# Reshaping a minibinder against a minor tail protein

Our target was a minor tail protein, or possibly one domain of it: MTIAVNATKEALAAAYAGQATHASLHTGNPGTTGANEVSGGGYARKPLTWTPGASDGATAAAQVEFDVPAGTYTHVGLWSALTGGVFVDLYDIPTDIVMSVAGKIRVTPTYTQS

We started from this 82-residue minibinder: MDSRLIPVKAPDGEVLARIFMSDGDASMEYERDGRTRRRRARTLRALLAKLPSRMRVRMKIRIIAEENGEERVYEIEIEVEN

Predicted structure:
């Protein structure tokens, strides 16, 4: 049985989007378990709504907005659940986001299998 | 410690593969030439870049930090190529 390349790209992107259902923010390296997640200040993980894009194997999540306290944010995380769940993946922010007062951080992730 | 089984489905609902995930570990099982094949990686993105042949995964994120009515924009791109 051979998986067709185009159908595989679409199915793999959908599988990623189906697992990475929530985004998080982190104040330090999350490691493999999602350590250093933000707490307080009205912060909560945000659900991601993924929509297949125009290209084969592409999907994009609608923008989500976090309320955050003052602090330094180093990573965005991806999770399988609103609470607990599996820590799926991360983005390392090369220049830390420094918030001198409480504010908002909006994120718009995309995934492309090619 | 949580773990998840994720089916990879064709548009008609046929399950093409199964992904098993836990923190820091991802694996996939699929049938090829009458045999069960397995691949493994530390992350889902690295696993998905391997299959069923060499593939590329590109992840992008646009981040907007808003503080006192002012915005700063950050863009990050991650690419994995097998």
């Amino acid at each position: 049985m051979t998986i067709a390349v185009n159908a595989t790209k679409e199915a793999l992107a959908a599988a990623y989007a189906g697992q990475a259902t929530h985004a998080s923010l982190h104040t330090g390296n999350p490691g493999t378990t999602g350590a250093n997640e933000v707490s307080g200040g009205g912060y909560a993980r945000k659900p991601l709504t993924w929509t297949p894009g125009a290209s084969d194997g592409a999907t994009a999540a609608a923008q989500v907005e976090f309320d955050v306290p003052a602090g330094t944010y180093t990573h965005v995380g991806l999770w399988s659940a609103l609470t607990g769940g599996v820590f799926v993946d991360l983005y390392d922010i090369p220049t830390d986001i420094v918030m001198s007062v409480a504010g908002k951080i909006r994120v718009t992730p995309t995934y492309t299998q090619s | 410690m949580d773990s998840r089984l994720i089916p990879v489905k064709a548009p008609d609902g046929e399950v093409l593969a199964r992904i098993f995930m836990s923190d820091g570990d991802a694996s996939m099982e699929y049938e090829r030439d009458g045999r069960t094949r397995r691949r493994r990686a530390r992350t889902l993105r690295a696993l998905l870049a391997k299959l069923p042949s060499r593939m590329r995964v590109r992840m992008k994120i646009r981040i907007i930090a808003e503080e006192n009515g002012e915005e700063r924009v950050y863009e990050i791109e991650i690419e994995v190529e097998n």

At the site, binder strand 5 paired with the target strand running from Lys104 to Ser114. Binder helix 1 lay against target Leu12, Tyr16, Gln19, Val88 and Asp89, while binder strand 6 followed the target from Tyr91 to Val98.

All the structures and binding effects here were computed predictions, with nothing measured in a laboratory. Each mutant was built on, and compared with, the working design, meaning the best one so far.

## The helix and the surrounding rim

We began with p.Leu44Gln/p.Glu66Trp/p.Glu71Arg. Binder Leu44, in the helix, had nestled against target Tyr16, Gln19 and Val88, and both glutamates had formed salt bridges with target Arg106. The call for this mutant: predicted binding was sharply down. No reliable complex emerged. Burying a polar amide and removing two charge pairs could both have hurt, but their effects could not be separated.

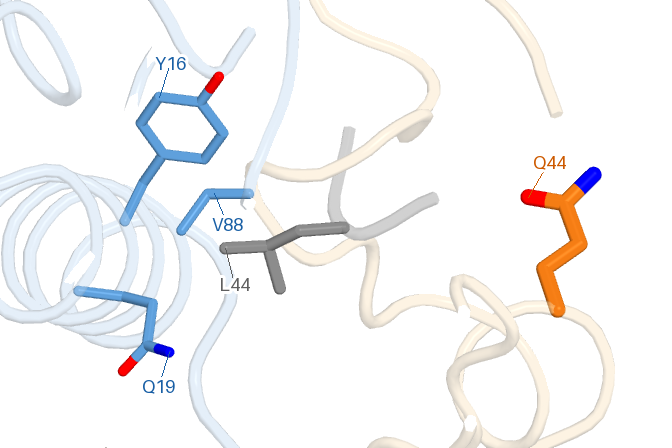
The p.Leu44Gln substitution is overlaid on the earlier pose, with the old side chain gray, the new one orange, and target Tyr16, Gln19 and Val88 blue. Throughout, dashed lines are the polar contacts of just the one model drawn; the text goes by what most predictions agree on, which may be fewer bonds.

Next, p.Arg72Gln replaced a strand 6 arginine that had hydrogen-bonded to the backbone of target Val98. Looking at this substitution, the computed binding verdict was neutral, and it was set aside. Glutamine found no lasting partner, suggesting that the original bond contributed little.

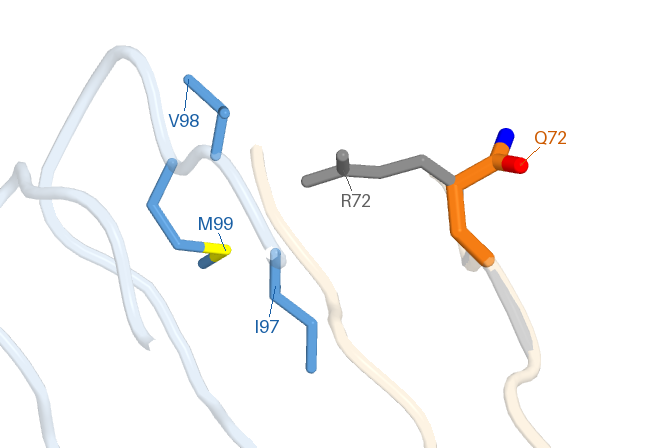
Here p.Arg72Gln appears beside target Ile97, Val98 and Met99.

With p.Leu51Phe we moved to a loop leucine that had only grazed target Leu12. For this mutant, predicted affinity rose, and it became the working design. Phenylalanine rested against target Thr8 and Leu12, so the larger ring probably covered surface that leucine could not reach. Elsewhere, binder Pro11, Gly24 and Thr43 gained contacts.

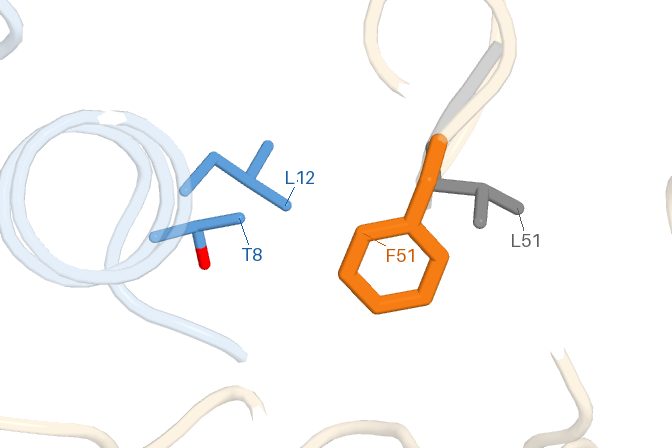
This view shows p.Leu51Phe with target Thr8 and Leu12.

## Strand 6 and the helix face

In p.Gly24Asp/p.Ile76Leu, the loop glycine had shared a backbone hydrogen bond with target Thr32, and the strand 6 isoleucine had touched target Val76, Tyr91, Asp92 and Ile93. The call for this pair: modelled binding was down. Aspartate scarcely reached Thr32, and leucine traded target Val76 and Asp92 for Pro94. Either the lost backbone bond or the altered branching might have been responsible.

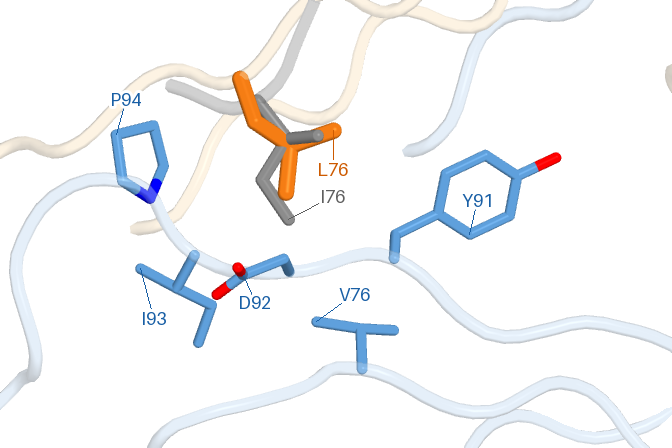
The p.Ile76Leu substitution sits among target Val76 and Tyr91 through Pro94.

Then p.Ile76Asn put a small amide against that same largely nonpolar patch. Looking at this mutant, the predicted binding verdict was unfavorable. Asparagine bonded to the backbone of target Asp92 and touched Pro94, but left target Val76, Tyr91 and Ile93. In this working design, the lost packing apparently outweighed the new bond.

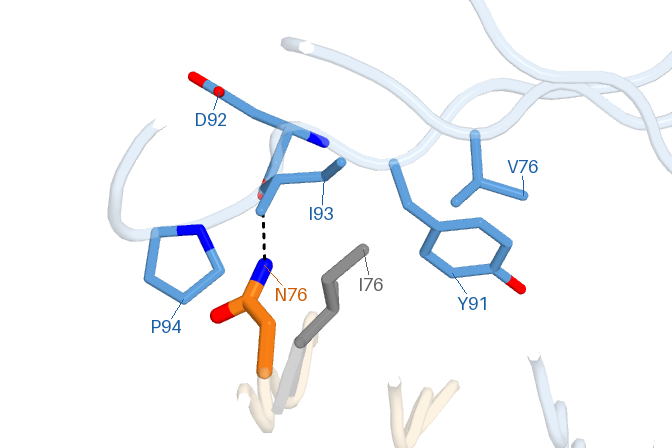
Target Val76 and Tyr91 through Pro94 are drawn around p.Ile76Asn.

Back on the helix, p.Leu44Val shortened the side chain lying against target Tyr16, Gln19 and Val88. For this mutant, computed affinity fell relative to the working design. Valine kept Tyr16 and Val88, and its backbone bonded to target Asp89, but it no longer reached Gln19. Hydrophobic character alone seemed insufficient without leucine's length and better fit to a helix.

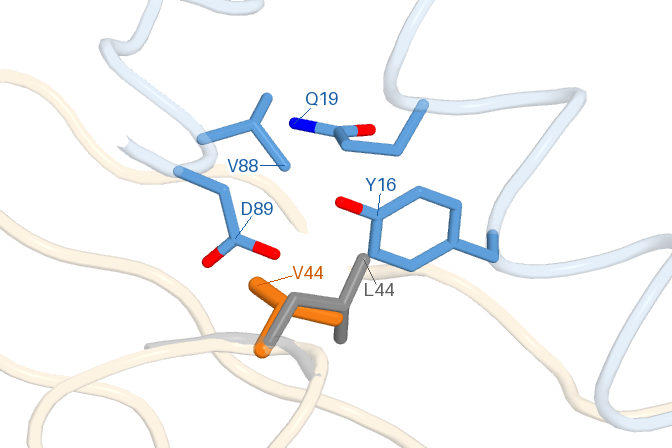
Here p.Leu44Val faces target Tyr16, Gln19, Val88 and Asp89.

The mutant p.Glu67Gln/p.Ile76His changed a strand 5 glutamate that had engaged target Met99, Ser100 and Val101, along with the isoleucine beside target Tyr91. The call here: predicted binding was far down. Glutamine preserved the glutamate's hydrogen bonds, whereas histidine lost target Val76 and Ile93, making it the likelier cause.

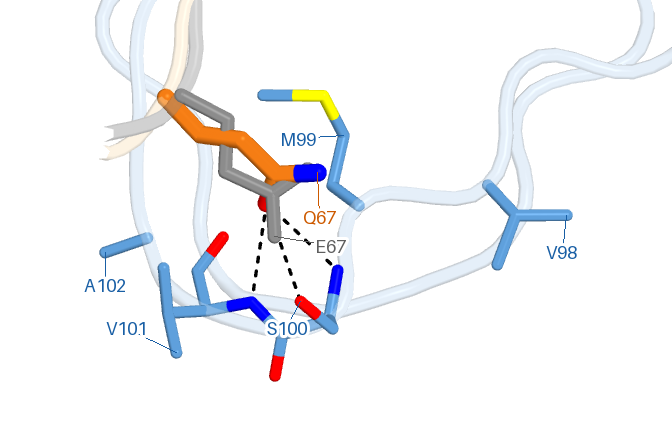
The p.Glu67Gln substitution is shown along target Val98 through Ala102.

We then saw p.Ile76His alone, replacing the isoleucine that had spanned target Val76 and Tyr91 through Ile93. Looking at this substitution, the modelled binding verdict was strongly unfavorable, so histidine by itself sufficed for a large loss. Like asparagine, it bonded to the backbone of target Asp92 and touched Pro94. Its rigid polar ring probably fitted the patch poorly, although the contacts did not explain why it fared worse than asparagine.

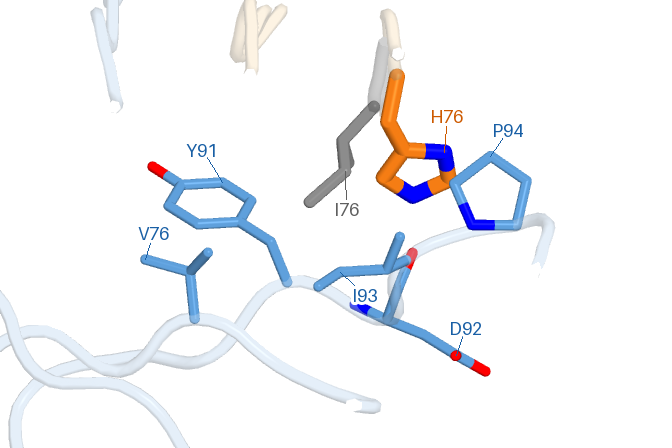
This view places p.Ile76His beside target Val76 and Tyr91 through Pro94.

In p.Pro7Met/p.Leu44Asp/p.Arg58Tyr, the strand 1 proline had brushed target Ala15, the leucine had occupied the patch at target Tyr16, and the strand 5 arginine had paired its backbone with target Thr112. For this mutant, predicted affinity fell steeply. The binder could not be placed with confidence. A charge against target Tyr16 and Val88 was the plausible culprit, since burying a carboxylate strips away its water, but that substitution was not isolated.

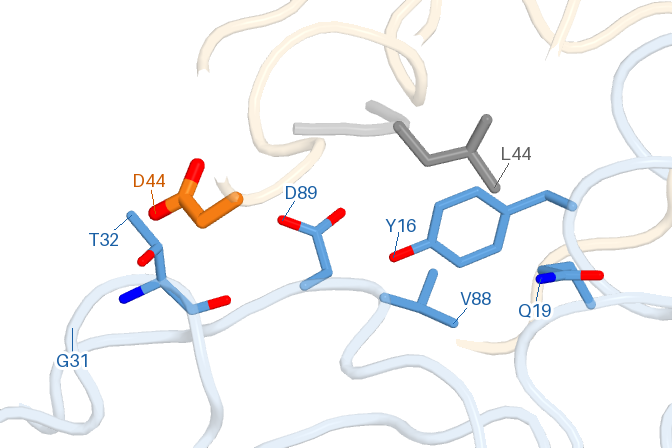
Overlaid on the earlier pose, p.Leu44Asp appears with target Tyr16, Gln19, Val88 and Asp89.

Next came p.Asp23Ser/p.Arg45Lys. The loop aspartate had touched target Thr33 and bonded to the backbone of Phe87, while the helix arginine had formed a salt bridge with target Asp89 and contacted Leu90 and Tyr91. The call for this pair: computed binding was up, and both substitutions were carried forward. Lysine retained arginine's contacts, and serine left Thr33 but leaned on Phe87 while keeping the bond. Binder Thr43 and Leu44 gained hydrogen bonds to target Asp89 and Val88, respectively. Together, the smaller side chains may have let the helix settle more snugly.

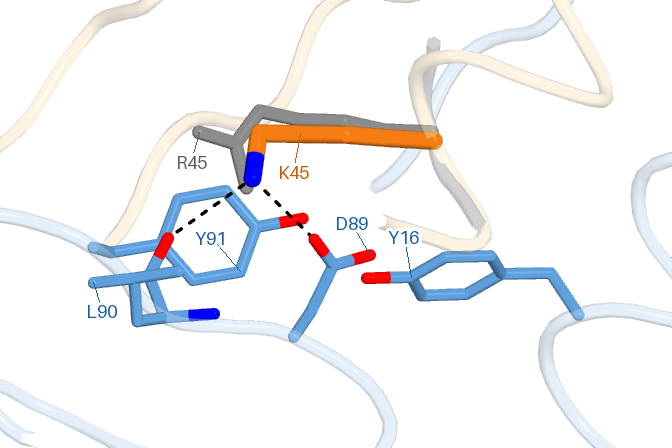
Here p.Arg45Lys is drawn with target Tyr16, Asp89, Leu90 and Tyr91.

## The paired strand and its flanks

On strand 5, p.Val57Thr/p.Arg58Val replaced a valine resting on target Tyr111 and an arginine paired through its backbone with target Thr112. Looking at this pair, the predicted binding verdict was neutral, and neither was kept. Both contacts survived, presumably because threonine resembles valine in shape and both newcomers suit a strand.

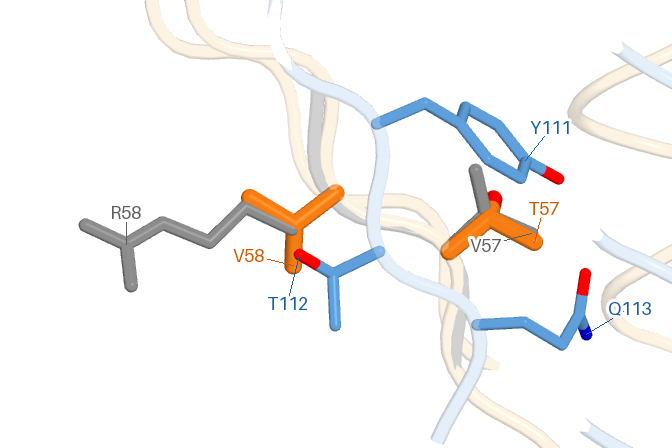
The p.Val57Thr/p.Arg58Val pair lies beside target Tyr111, Thr112 and Gln113.

In p.Met55Arg/p.Lys60Thr/p.Glu66Tyr, the loop methionine had touched target Lys9. The lysine and glutamate had paired their backbones with target Thr110 and Lys104, and the glutamate had also bridged to target Arg106. For this mutant, modelled affinity rose, giving a new working design. Binder Arg55 made a backbone bond with target Ser114, and binder Thr60 added hydrogen bonds to target Thr110 and Tyr91. Binder Tyr66 lay along target Lys104 and Arg106, hydrogen-bonding to the latter. The strand pairing was probably reinforced, though no single substitution could claim the credit.

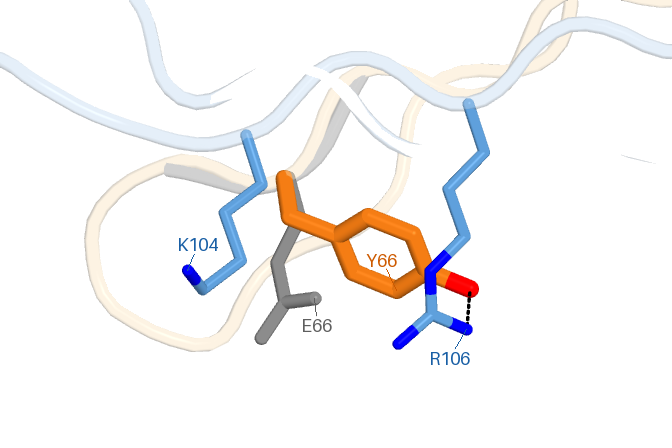
Target Lys104 and Arg106 are shown with p.Glu66Tyr.

With p.Gly24Gln/p.Arg42Ser/p.Ile78Met, we changed two loop residues near target Thr32, the glycine bonded to its backbone and the arginine just skimming it. The isoleucine, on strand 6, had touched target Tyr91. The call for this mutant: predicted binding was heavily down. Methionine added target Leu90, but neither loop residue held a contact, and binder Asp2 and Arg4 lost hydrogen bonds. Both replacements of Gly24 had now broken the Thr32 bond, hinting that glycine's flexibility mattered, although neither was made alone.

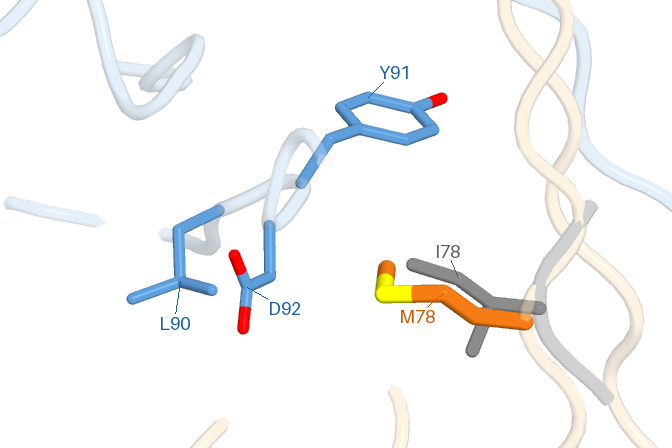
This view shows p.Ile78Met with target Leu90, Tyr91 and Asp92.

In p.Ile6Ser/p.Arg56Ser/p.Ile64Trp, binder Ile6 on strand 1 had touched target Gln19, while the two strand 5 residues had paired their backbones with target Ser114 and Arg106. Looking at this mutant, the computed binding verdict was neutral, and the working design stood. The serines bonded to target Gln19 and Gln113, and tryptophan covered target Arg106 and Thr108, but binder Arg4 lost its bond to Gln19. The gains were perhaps minor or cancelled by that loss.

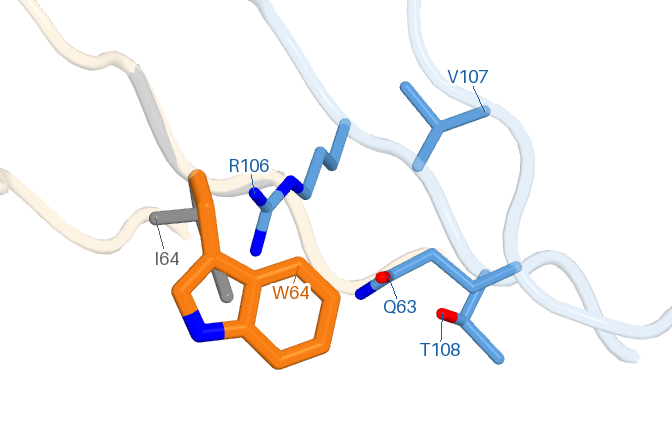
Here p.Ile64Trp appears with target Gln63, Arg106, Val107 and Thr108.

## The surfaces around target Pro94 and Gln19

Then p.Ile76Arg replaced an isoleucine that, in this working design, had touched only target Pro94. For this mutant, predicted affinity stayed level, and isoleucine remained. Arginine kept Pro94 and formed both a salt bridge with target Asp92 and a hydrogen bond to its backbone. Compared with the earlier substitutions here, it probably had less packing to lose and a charge pair to offer in return.

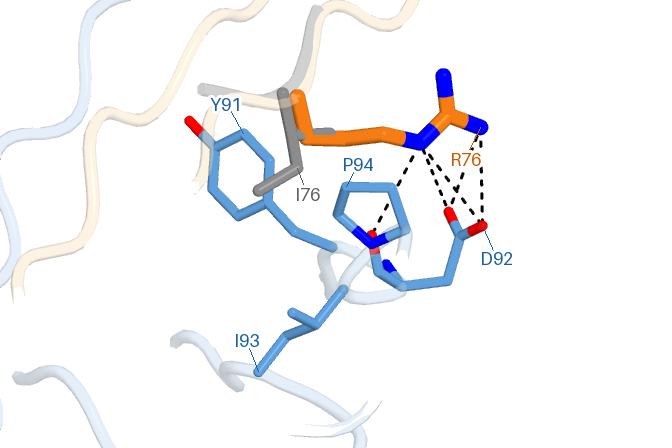
The p.Ile76Arg substitution is drawn along target Tyr91 through Pro94.

With p.Leu44Pro we returned to the helix leucine, which had lain against target Tyr16, Gln19 and Val88 and shared a backbone bond with Val88. The call here: modelled binding was drastically down. No dependable pose was found. Proline lacks both a backbone amide hydrogen and leucine's reach, so it likely sacrificed the bond and the packing together.

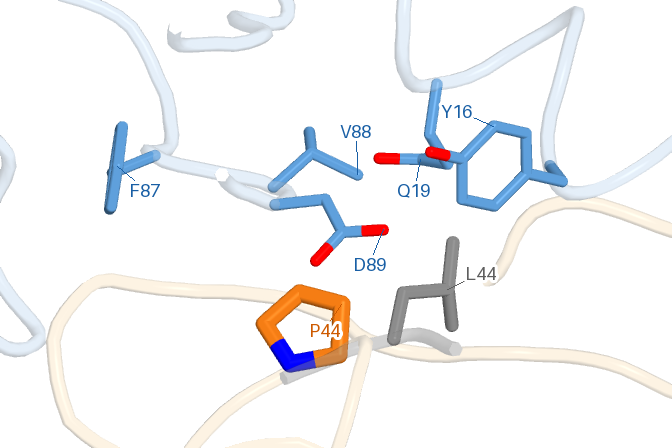
Laid onto the earlier pose, p.Leu44Pro faces target Tyr16, Gln19 and Phe87 through Asp89.

In p.Ile6Arg/p.Lys9Ala/p.Ile64Val, binder Ile6 had touched target Gln19, binder Lys9 had grazed target Ala11, and binder Ile64 had paired with the backbone of target Arg106. For this mutant, expected affinity stayed level, and it was not adopted. Arginine engaged target Gly18 and Gln19, while alanine and valine behaved like their predecessors. Binder Arg4 lost its bond to target Gln19 and its contact with Val86, possibly offsetting the gain.

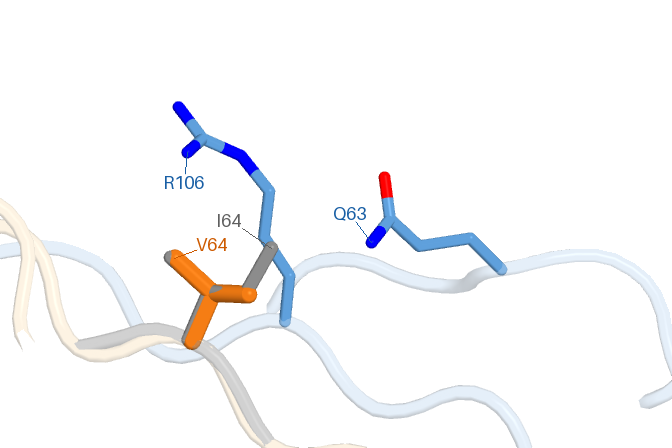
Target Gln63 and Arg106 appear beside p.Ile64Val.

## The whole interface

The best design carried p.Asp23Ser/p.Arg45Lys/p.Leu51Phe/p.Met55Arg/p.Lys60Thr/p.Glu66Tyr and was predicted to bind far better than the start, with a confidently modelled interface.

Its sequence was: MDSRLIPVKAPDGEVLARIFMSSGDASMEYERDGRTRRRRARTLKALLAKFPSRRRVRMTIRIIAYENGEERVYEIEIEVEN

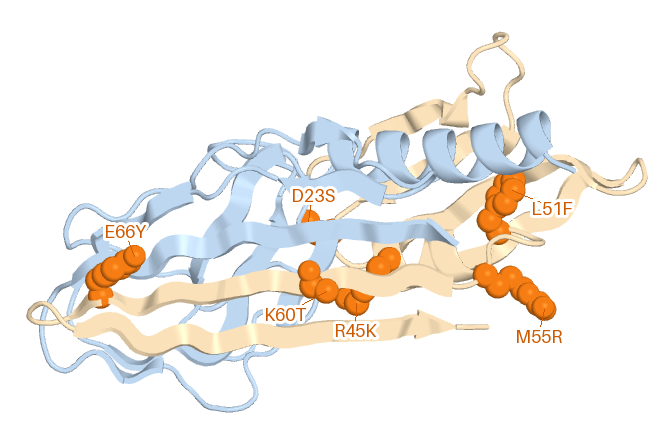
The whole complex shows the target in pale blue and the binder in pale orange, with side chains that differ from the start as orange spheres.

So what did this target want? The predictions favored a binder strand paired along target Lys104 to Ser114, with nonpolar binder Met59, Ile61 and Ile63 tucked against the target. They favored leucine at binder position 44, against target Tyr16, Gln19 and Val88, and phenylalanine at 51, over target Thr8 and Leu12. Binder Ser23 and Lys45 were favored as a pair, preserving a positive charge beside target Asp89, and binder Arg55, Thr60 and Tyr66 as a group that added hydrogen bonds along the paired strand.

The predictions tolerated the substitutions tried at binder positions 6, 9, 56, 57, 58, 64 and 72. At binder position 76 they supported isoleucine, or arginine in the later working design, and disfavored asparagine and especially histidine. They argued against valine or proline at 44 and, more tentatively because other substitutions came along, against making that position polar or giving up binder Gly24.